Side-chain swaps in a nanobody against Protein SprT-like

The target was Protein SprT-like from Lactiplantibacillus plantarum.

Target sequence: MTDLELQQLVATISMHDFHRPFQHRAYFNARLRTTGGRYQLASHDIDINPKMLTDFDEATLIGVIKHELCHYHLHLTKRGYRHRDADFKRLLAQVGGSRYAPAPKQATARPYRYIYECQRCGRRYYRKRRMDTRRYTCGRCQGPIKLV

Starting nanobody, numbered sequentially along the chain: EVQLVESGGGVVQPGRSLRLSCAASGFPFLLYAMHWVRQAPGKGLEWIGNIGILGNANYNPSLKSLVTISRDDSTNTLYLQMNSLRAEDTAIYYCARDREPYSNLFPRNLDFASWGKGTLVTVSS

Co-folded model of the target and the binder:
């Protein structure tokens, strides 16, 4: 995924889940070491740790994007945009964003209570709620998935 | 309203290649995993493959060397490239949309939320 593709993804999520346009820059920043993403207060840009593409599933990347968009939209509309603010907590819950941006490797944040693993190919799926494994199989190989 | 319209089907000789298209409208195409499914005469549905929102494609292992799935999010179009076509590839080809945005799971029994009407591919000499 390129920076242009990330820009398009962030803009589409902003319109779909927040009903407001994203008007600043989104890009990958490999220098992010301890966070999955960042909203920059001065520039209003969002940068994403590229390890969100490689170390986690798609749901994690989307959750981090939504988390940063909560900061973005609340900050620009002069609302409570910090993690502890009631406005932030309400908006994050409404859009289904990650409460904490996961750190790459050895993440200590607990944005996901459940980890499922494909028994055939080993692909992992991270969820906040239990999924119905009778209705779903691995999206990569169709193998059975089990809670780890 | 969600619409999926397949095109590019027709009669083709064995050994040839064919590219099918699926034009999507009425939903934010970029946010959905998209699937190709086929049904040969007198047979059940056979999943061909999918492509996720990050552009990652997954294939039915029996077809992996014969097909390529791609998407163009600027034109809301899903593609299926088929190569070295054989008589057993004669089928109605459908595109399908996953149930939820951002999904990366495979629904059992091909229980997708939206389907196109299909395009017929006939491989015959």
């Amino acid at each position: 995924m390129t920076d242009l593709e990330l820009q398009q993804l962030v803009a589409t999520i902003s319109m779909h889940d927040f009903h407001r346009p994203f008007q600043h820059r989104a890009y990958f920043n490999a220098r992010l070491r301890t966070t999955g993403g960042r909203y920059q207060l001065a520039s209003h840009d969002i940068d994403i740790n590229p390890k969100m593409l490689t170390d986690f599933d798609e749901a994690t990347l989307i959750g981090v994007i939504k988390h940063e968009l909560c900061h973005y939209h609340l900050h620009l509309t002069k609302r409570g945009y910090r993690h502890r603010d009631a406005d932030f907590k309400r908006l994050l819950a409404q859009v289904g964003g990650s409460r904490y941006a996961p750190a790459p490797k050895q993440a200590t944040a607990r944005p996901y209570r459940y980890i499922y693993e494909c028994q055939r190919c080993g692909r992992r799926y991270y969820r906040k709620r239990r999924m119905d494994t009778r209705r779903y199989t691995c999206g990569r190989c169709q193998g059975p998935i089990k809670l780890v | 309203e969600v619409q999926l319209v397949e095109s590019g089907g027709g009669v083709v000789q064995p050994g040839r290649s064919l590219r099918l298209s699926c034009a999507a409208s009425g939903f934010p195409f970029l946010l959905y995993a998209m699937h190709w499914v086929r049904q040969a005469p007198g047979k059940g549905l056979e999943w061909i493959g999918n492509i996720g929102i990050l552009g990652n494609a997954n294939y039915n292992p029996s077809l992996k060397s014969l097909v390529t799935i791609s998407r163009d999010d600027s034109t809301n179009t899903l593609y299926l490239q088929m190569n070295s076509l054989r008589a057993e590839d004669t089928a109605i080809y459908y595109c399908a949309r996953d149930r939820e945005p951002y999904s990366n799971l495979f629904p059992r029994n091909l229980d997708f939320a939206s389907w196109g009407k299909g395009t017929l591919v006939t491989v015959s000499s």

All structures and binding effects described here were predicted by computation, and none was measured.

The first trial made the swap L54F in CDR2. The predicted interaction lost strength against the starting design, which served as the reference until bettered. Leu54 had nestled among the target's Met1, Glu58 and Leu61. The variant could not be placed reliably, so it is only an inference that the aromatic ring was too bulky there.

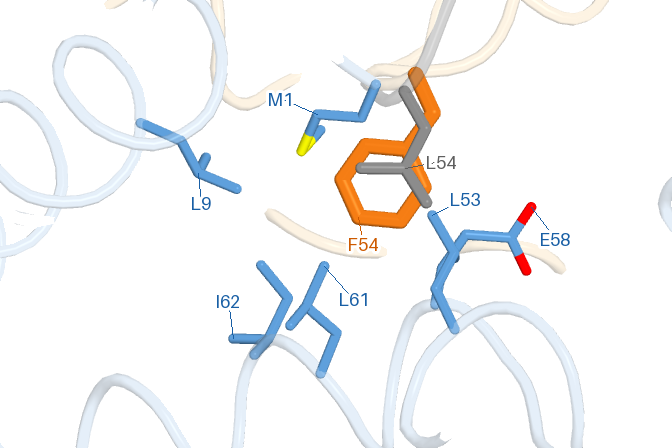
L54F, with the old side chain gray, the new one orange and target residues including Met1, Glu58 and Leu61 blue. The close-ups each come from a single predicted structure, whose polar contacts are dashed; a bond that most other predictions lack is treated as absent in the text.

The N104D variant, in CDR3, brought neither gain nor loss in predicted binding. Asn104 had hydrogen-bonded to the target's Asp57, Glu58 and Arg127. Aspartate gave up the acidic partners and formed salt bridges with target Arg123 and Arg127. In this patch of mixed charge, one set of polar contacts apparently paid for the other. Asparagine stayed.

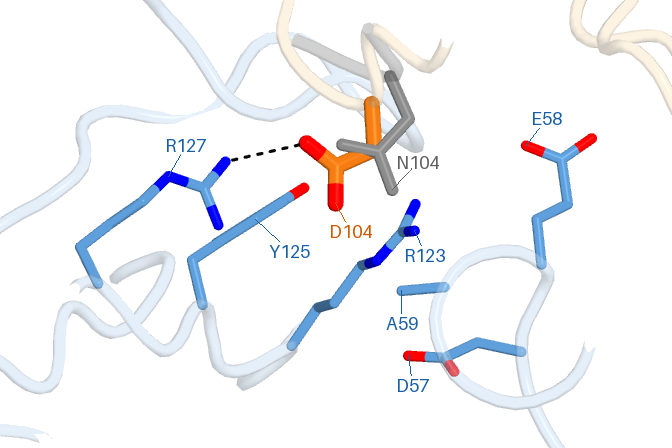
N104D among target Asp57, Glu58, Arg123, Tyr125 and Arg127.

Y102P/L105N, also in CDR3, greatly weakened modelled binding. Tyr102 had lain against the target's helical Ile13, Ile62 and Lys66 while hydrogen-bonding to Asp17, and Leu105 had touched target Tyr125, Met131 and Tyr136. No dependable arrangement of the complex emerged. Both swaps probably removed useful nonpolar surface, but their effects could not be separated.

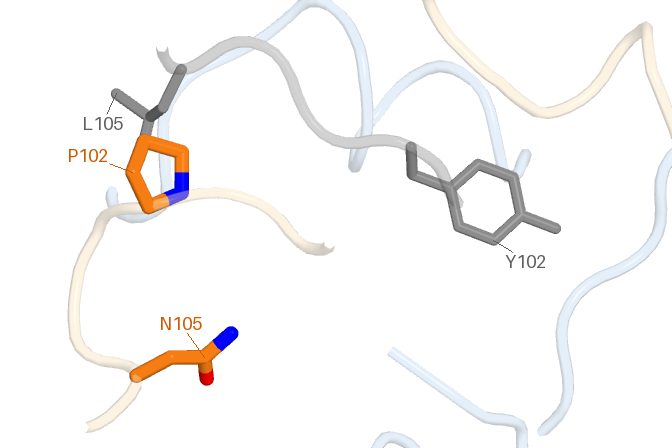
Y102P/L105N, with the old binder laid onto the new pose.

With N104T/F106L, the predicted interaction kept about the strength of the reference, which remained in place. Thr104 only grazed the target, without asparagine's hydrogen bonds. In the same loop, Leu106 preserved phenylalanine's backbone hydrogen bonds to target Thr137 and its contact with Gln142. New contacts elsewhere, including binder Trp47 and Pro61 against target Cys141, may have compensated.

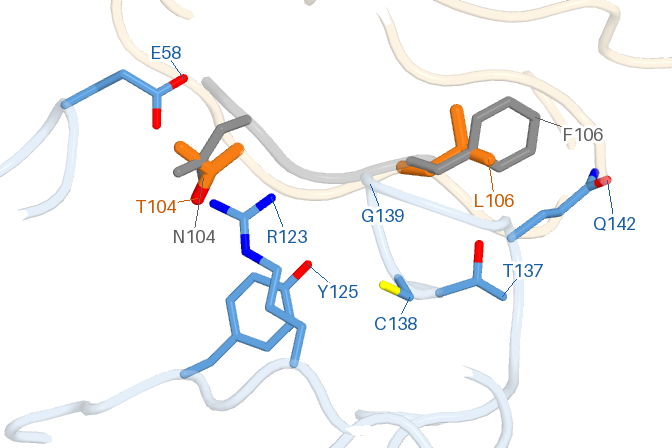
N104T/F106L near target Glu58, Tyr125, Thr137 and Gln142.

The E100D/S103N variant was predicted to bind better and became the reference. Neither CDR3 position had made a steady target contact, and both new residues merely brushed the target's Tyr136. Such light contact did not explain the gain, though either swap might have favored a suitable loop shape.

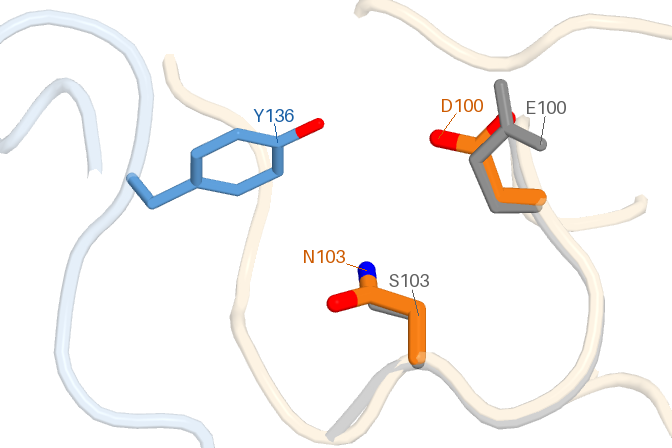
E100D/S103N beside target Tyr136.

P28T/N104T sharply weakened computed binding. In CDR1, Pro28 had rested on the target's His16, which threonine only skimmed. Thr104 kept a hydrogen bond to target Arg127 but lost the one to Glu58, and binder Asn58 and Arg108 lost bonds to the target backbone. Since Thr104 had been tolerated in another setting, the damage could have come from Thr28 or from the changed context.

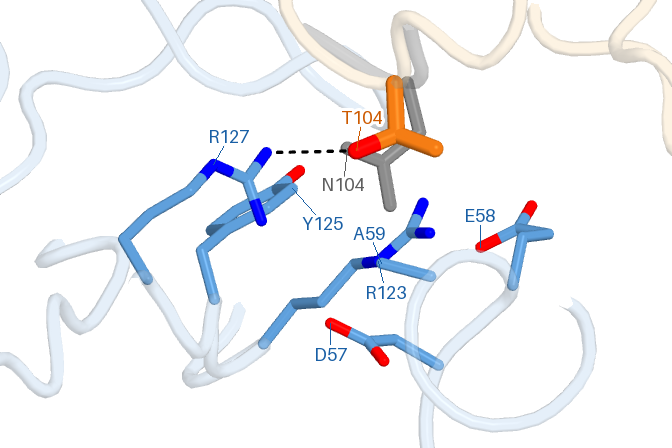
N104T near target Glu58, Tyr125 and Arg127.

The interaction modelled for P28A held about level with the reference, and the swap was not retained. Alanine also made only glancing contact with the target's Thr12 and His16, while binder Leu54 and Leu105 picked up packing elsewhere. The proline ring therefore seemed dispensable, at least with a small replacement.

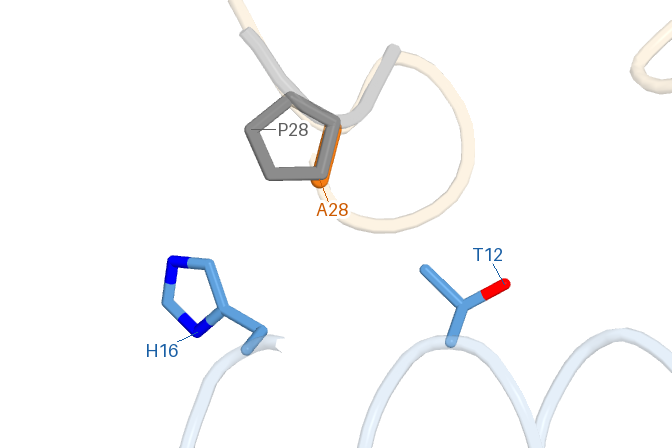
P28A beside target Thr12 and His16.

The F106I/A113G variant bound slightly better in the prediction and was carried forward. Ile106 held the backbone pairing with target Thr137, and its branched side chain lay against Cys138 and Gly139, whereas the ring had reached Gln142. It may have fitted this target loop more closely. Binder position 113, later in CDR3, had no steady contact before or after, and this trial alone could not divide the credit.

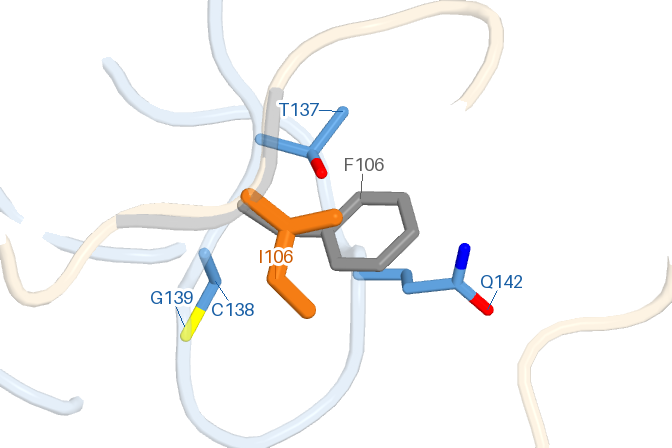
F106I with target Thr137, Cys138, Gly139 and Gln142.

N109G strengthened predicted binding and joined the reference. Neither asparagine nor glycine at this CDR3 position touched the target steadily, so contacts offered no explanation. Glycine permits backbone angles that other residues resist, and it may have eased the loop beside the binder's Arg108.

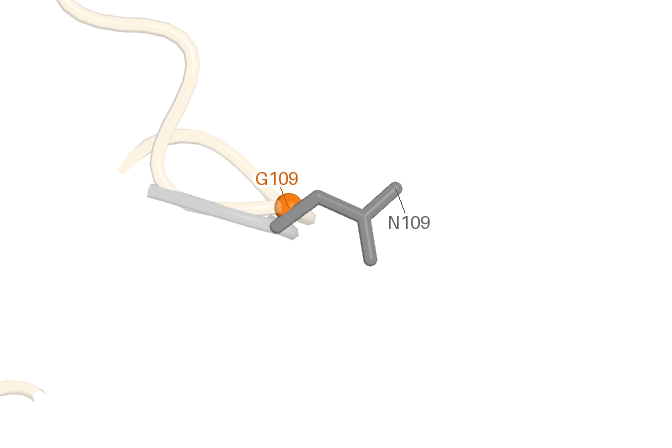
N109G, with no target residue near enough to draw.

With L105V/R108Y, the computed interaction lost much of its strength. Leu105 had sat among the target's Tyr125, Met131, Tyr136 and Ile145, while Arg108 had hydrogen-bonded to the backbone of target Arg134 and Arg135. The binder shifted, leaving valine against target Tyr100 and Ala103 and the new tyrosine without a steady partner. Losing a hydrophobic anchor and a polar one together probably dislodged CDR3.

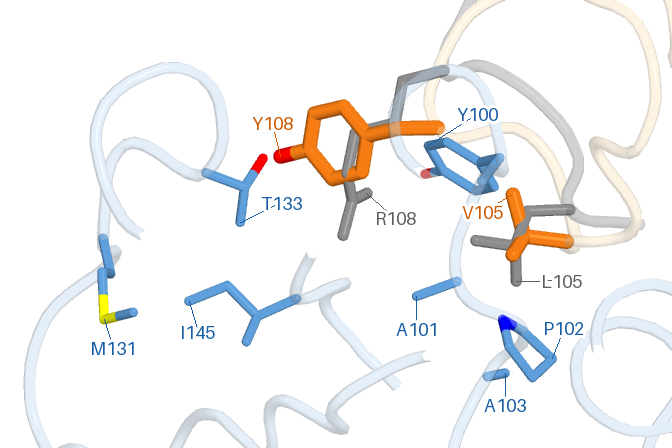
L105V/R108Y with target Tyr100, Ala103, Met131 and Ile145.

The P28Q/N58E variant was predicted to bind far worse and was dropped. Gln28 still lay on the target's His16, and the new glutamate in CDR2 added a salt bridge to target Arg140, which asparagine had simply touched. These local contacts did not explain the result. Packing lost by binder Leu30, Leu54 and Asn104 hinted at a wider disturbance.

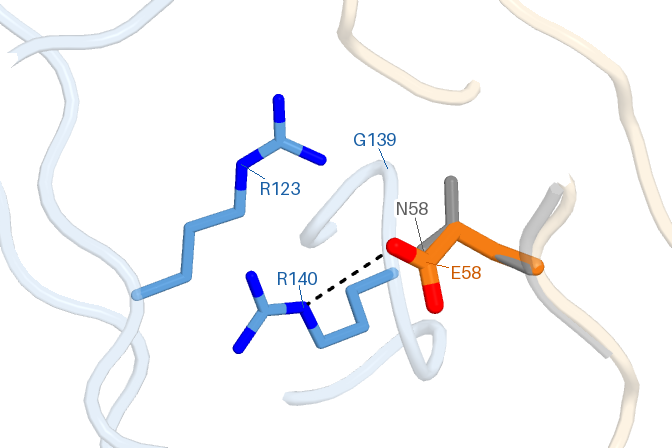
N58E near target Arg123, Gly139 and Arg140.

N103S/I106F, which restored two starting residues, weakened modelled binding. Ser103 brushed the target's Glu58 instead of Tyr136, and Phe106 returned to target Gln142 at the expense of Cys138 and Gly139. The backbone bonds to target Thr137 survived, suggesting a cost in packing or loop shape that either swap could have caused.

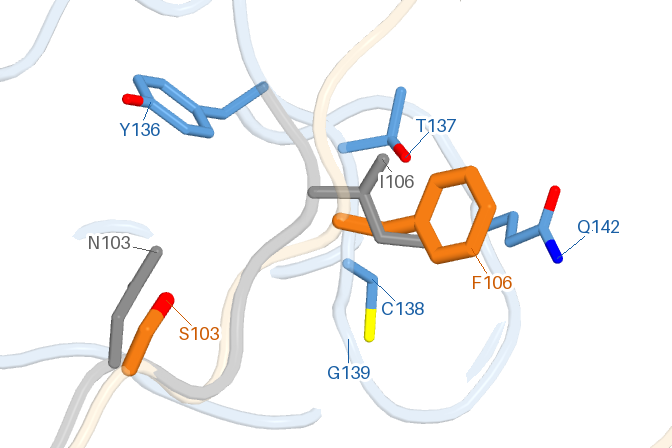
N103S/I106F with target Tyr136, Thr137, Cys138, Gly139 and Gln142.

The predicted interaction of L30N/N103F lost strength against the reference. In CDR1, Leu30 had covered Gln8, Leu9 and Thr12 on a target helix. Asparagine hydrogen-bonded to Thr12 and the Gln8 backbone there but left Leu9. Phe103 gained packing against target Tyr100 and Tyr136, while binder Leu54 and Tyr102 lost some of theirs. The new contacts apparently did not repay the lost nonpolar ones.

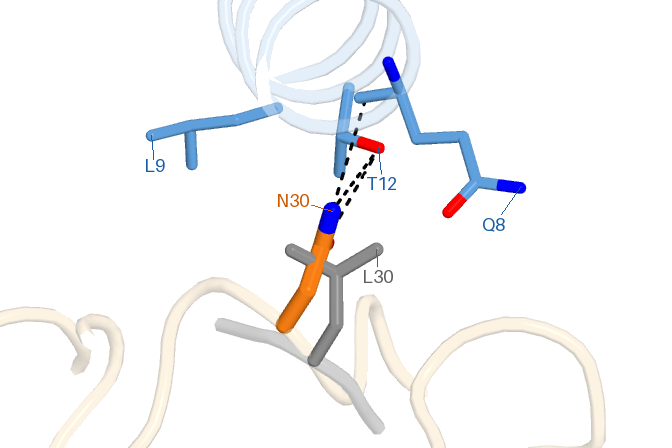
L30N beside target Gln8, Leu9 and Thr12.

The L110I variant bound far worse in the model and was set aside. Leu110 in CDR3 had scarcely reached the target's Gln142, and isoleucine made no steady contact, a difference too small to explain the fall. Branching nearer the backbone may have altered the loop's seating, as binder Trp47 also parted from target Gln142 and binder Asn50 from target Gly139.

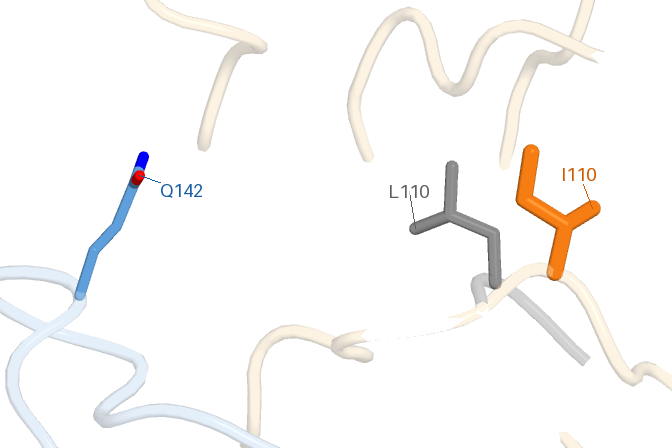
L110I near target Gln142.

L54V/I106Y weakened predicted binding. The shorter Val54 kept the target's Met1, Leu53 and Glu58 but no longer reached Leu61. Tyr106 retained the backbone bonds to target Thr137 and, like phenylalanine, lay against Gln142 rather than Cys138 and Gly139. Either loss of packing could have been responsible.

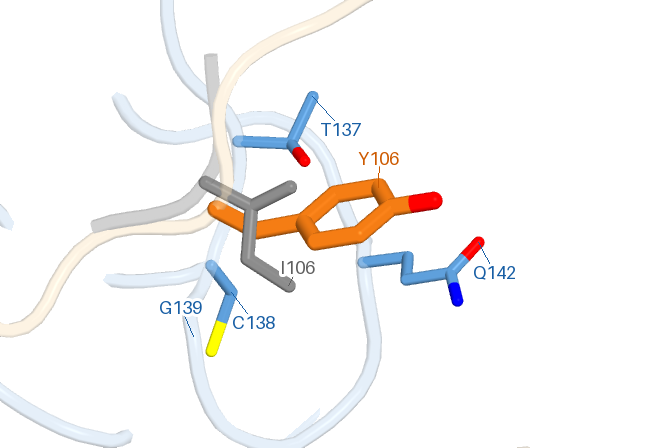
I106Y with target Thr137, Cys138, Gly139 and Gln142.

With I106F alone, the computed interaction was weaker than that of the reference. The ring again exchanged the target's Cys138 and Gly139 for Gln142, with the Thr137 bonds intact. This trial isolated position 106 and supported the inference that a compact, branched side chain suited that loop better than an aromatic one.

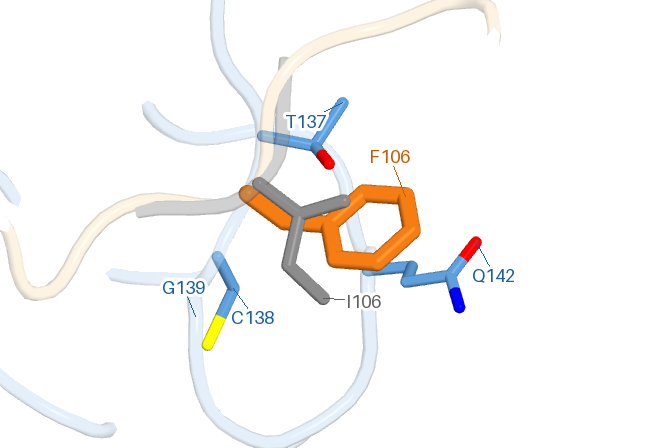
I106F with target Thr137, Cys138, Gly139 and Gln142.

The best design carried E100D/S103N/F106I/N109G/A113G, all in CDR3. It was predicted to bind far better than the start, with moderate confidence in its modelled interface.

Final sequence: EVQLVESGGGVVQPGRSLRLSCAASGFPFLLYAMHWVRQAPGKGLEWIGNIGILGNANYNPSLKSLVTISRDDSTNTLYLQMNSLRAEDTAIYYCARDRDPYNNLIPRGLDFGSWGKGTLVTVSS

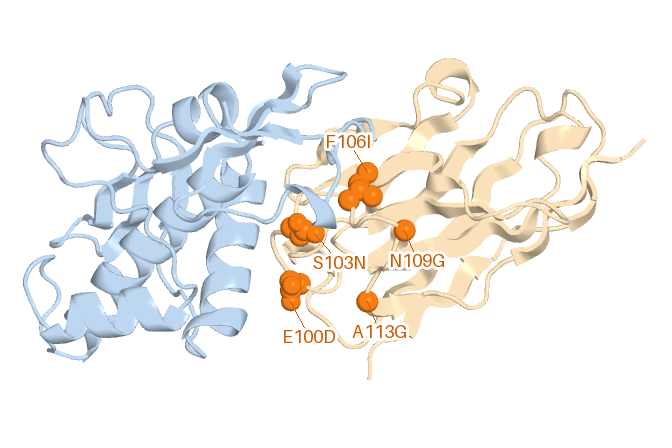
The final complex, with the target pale blue, the binder pale orange and the changed side chains as orange spheres.

The predictions favored a binder that engaged two regions of this target. Against the helices, they favored leucine at binder positions 30 and 54, and Tyr102 with its combination of ring packing and a hydrogen bond. Against the strands and adjoining loop, they favored asparagine or aspartate at 104, Leu105 in the hydrophobic patch, Ile106 paired with target Thr137, and Arg108 bonded to the target backbone. Support for positions 30, 102, 105 and 108 came only from paired swaps. Residues with little or no contact mattered too, with Gly109, Leu110 and the Asp100/Asn103 pair all preferred.

The predictions argued against phenylalanine at 54 or 106, isoleucine at 110, and combinations that stripped CDR3 of its anchors. An added salt bridge or hydrogen bond was no assurance of stronger predicted binding, particularly when packing was lost elsewhere.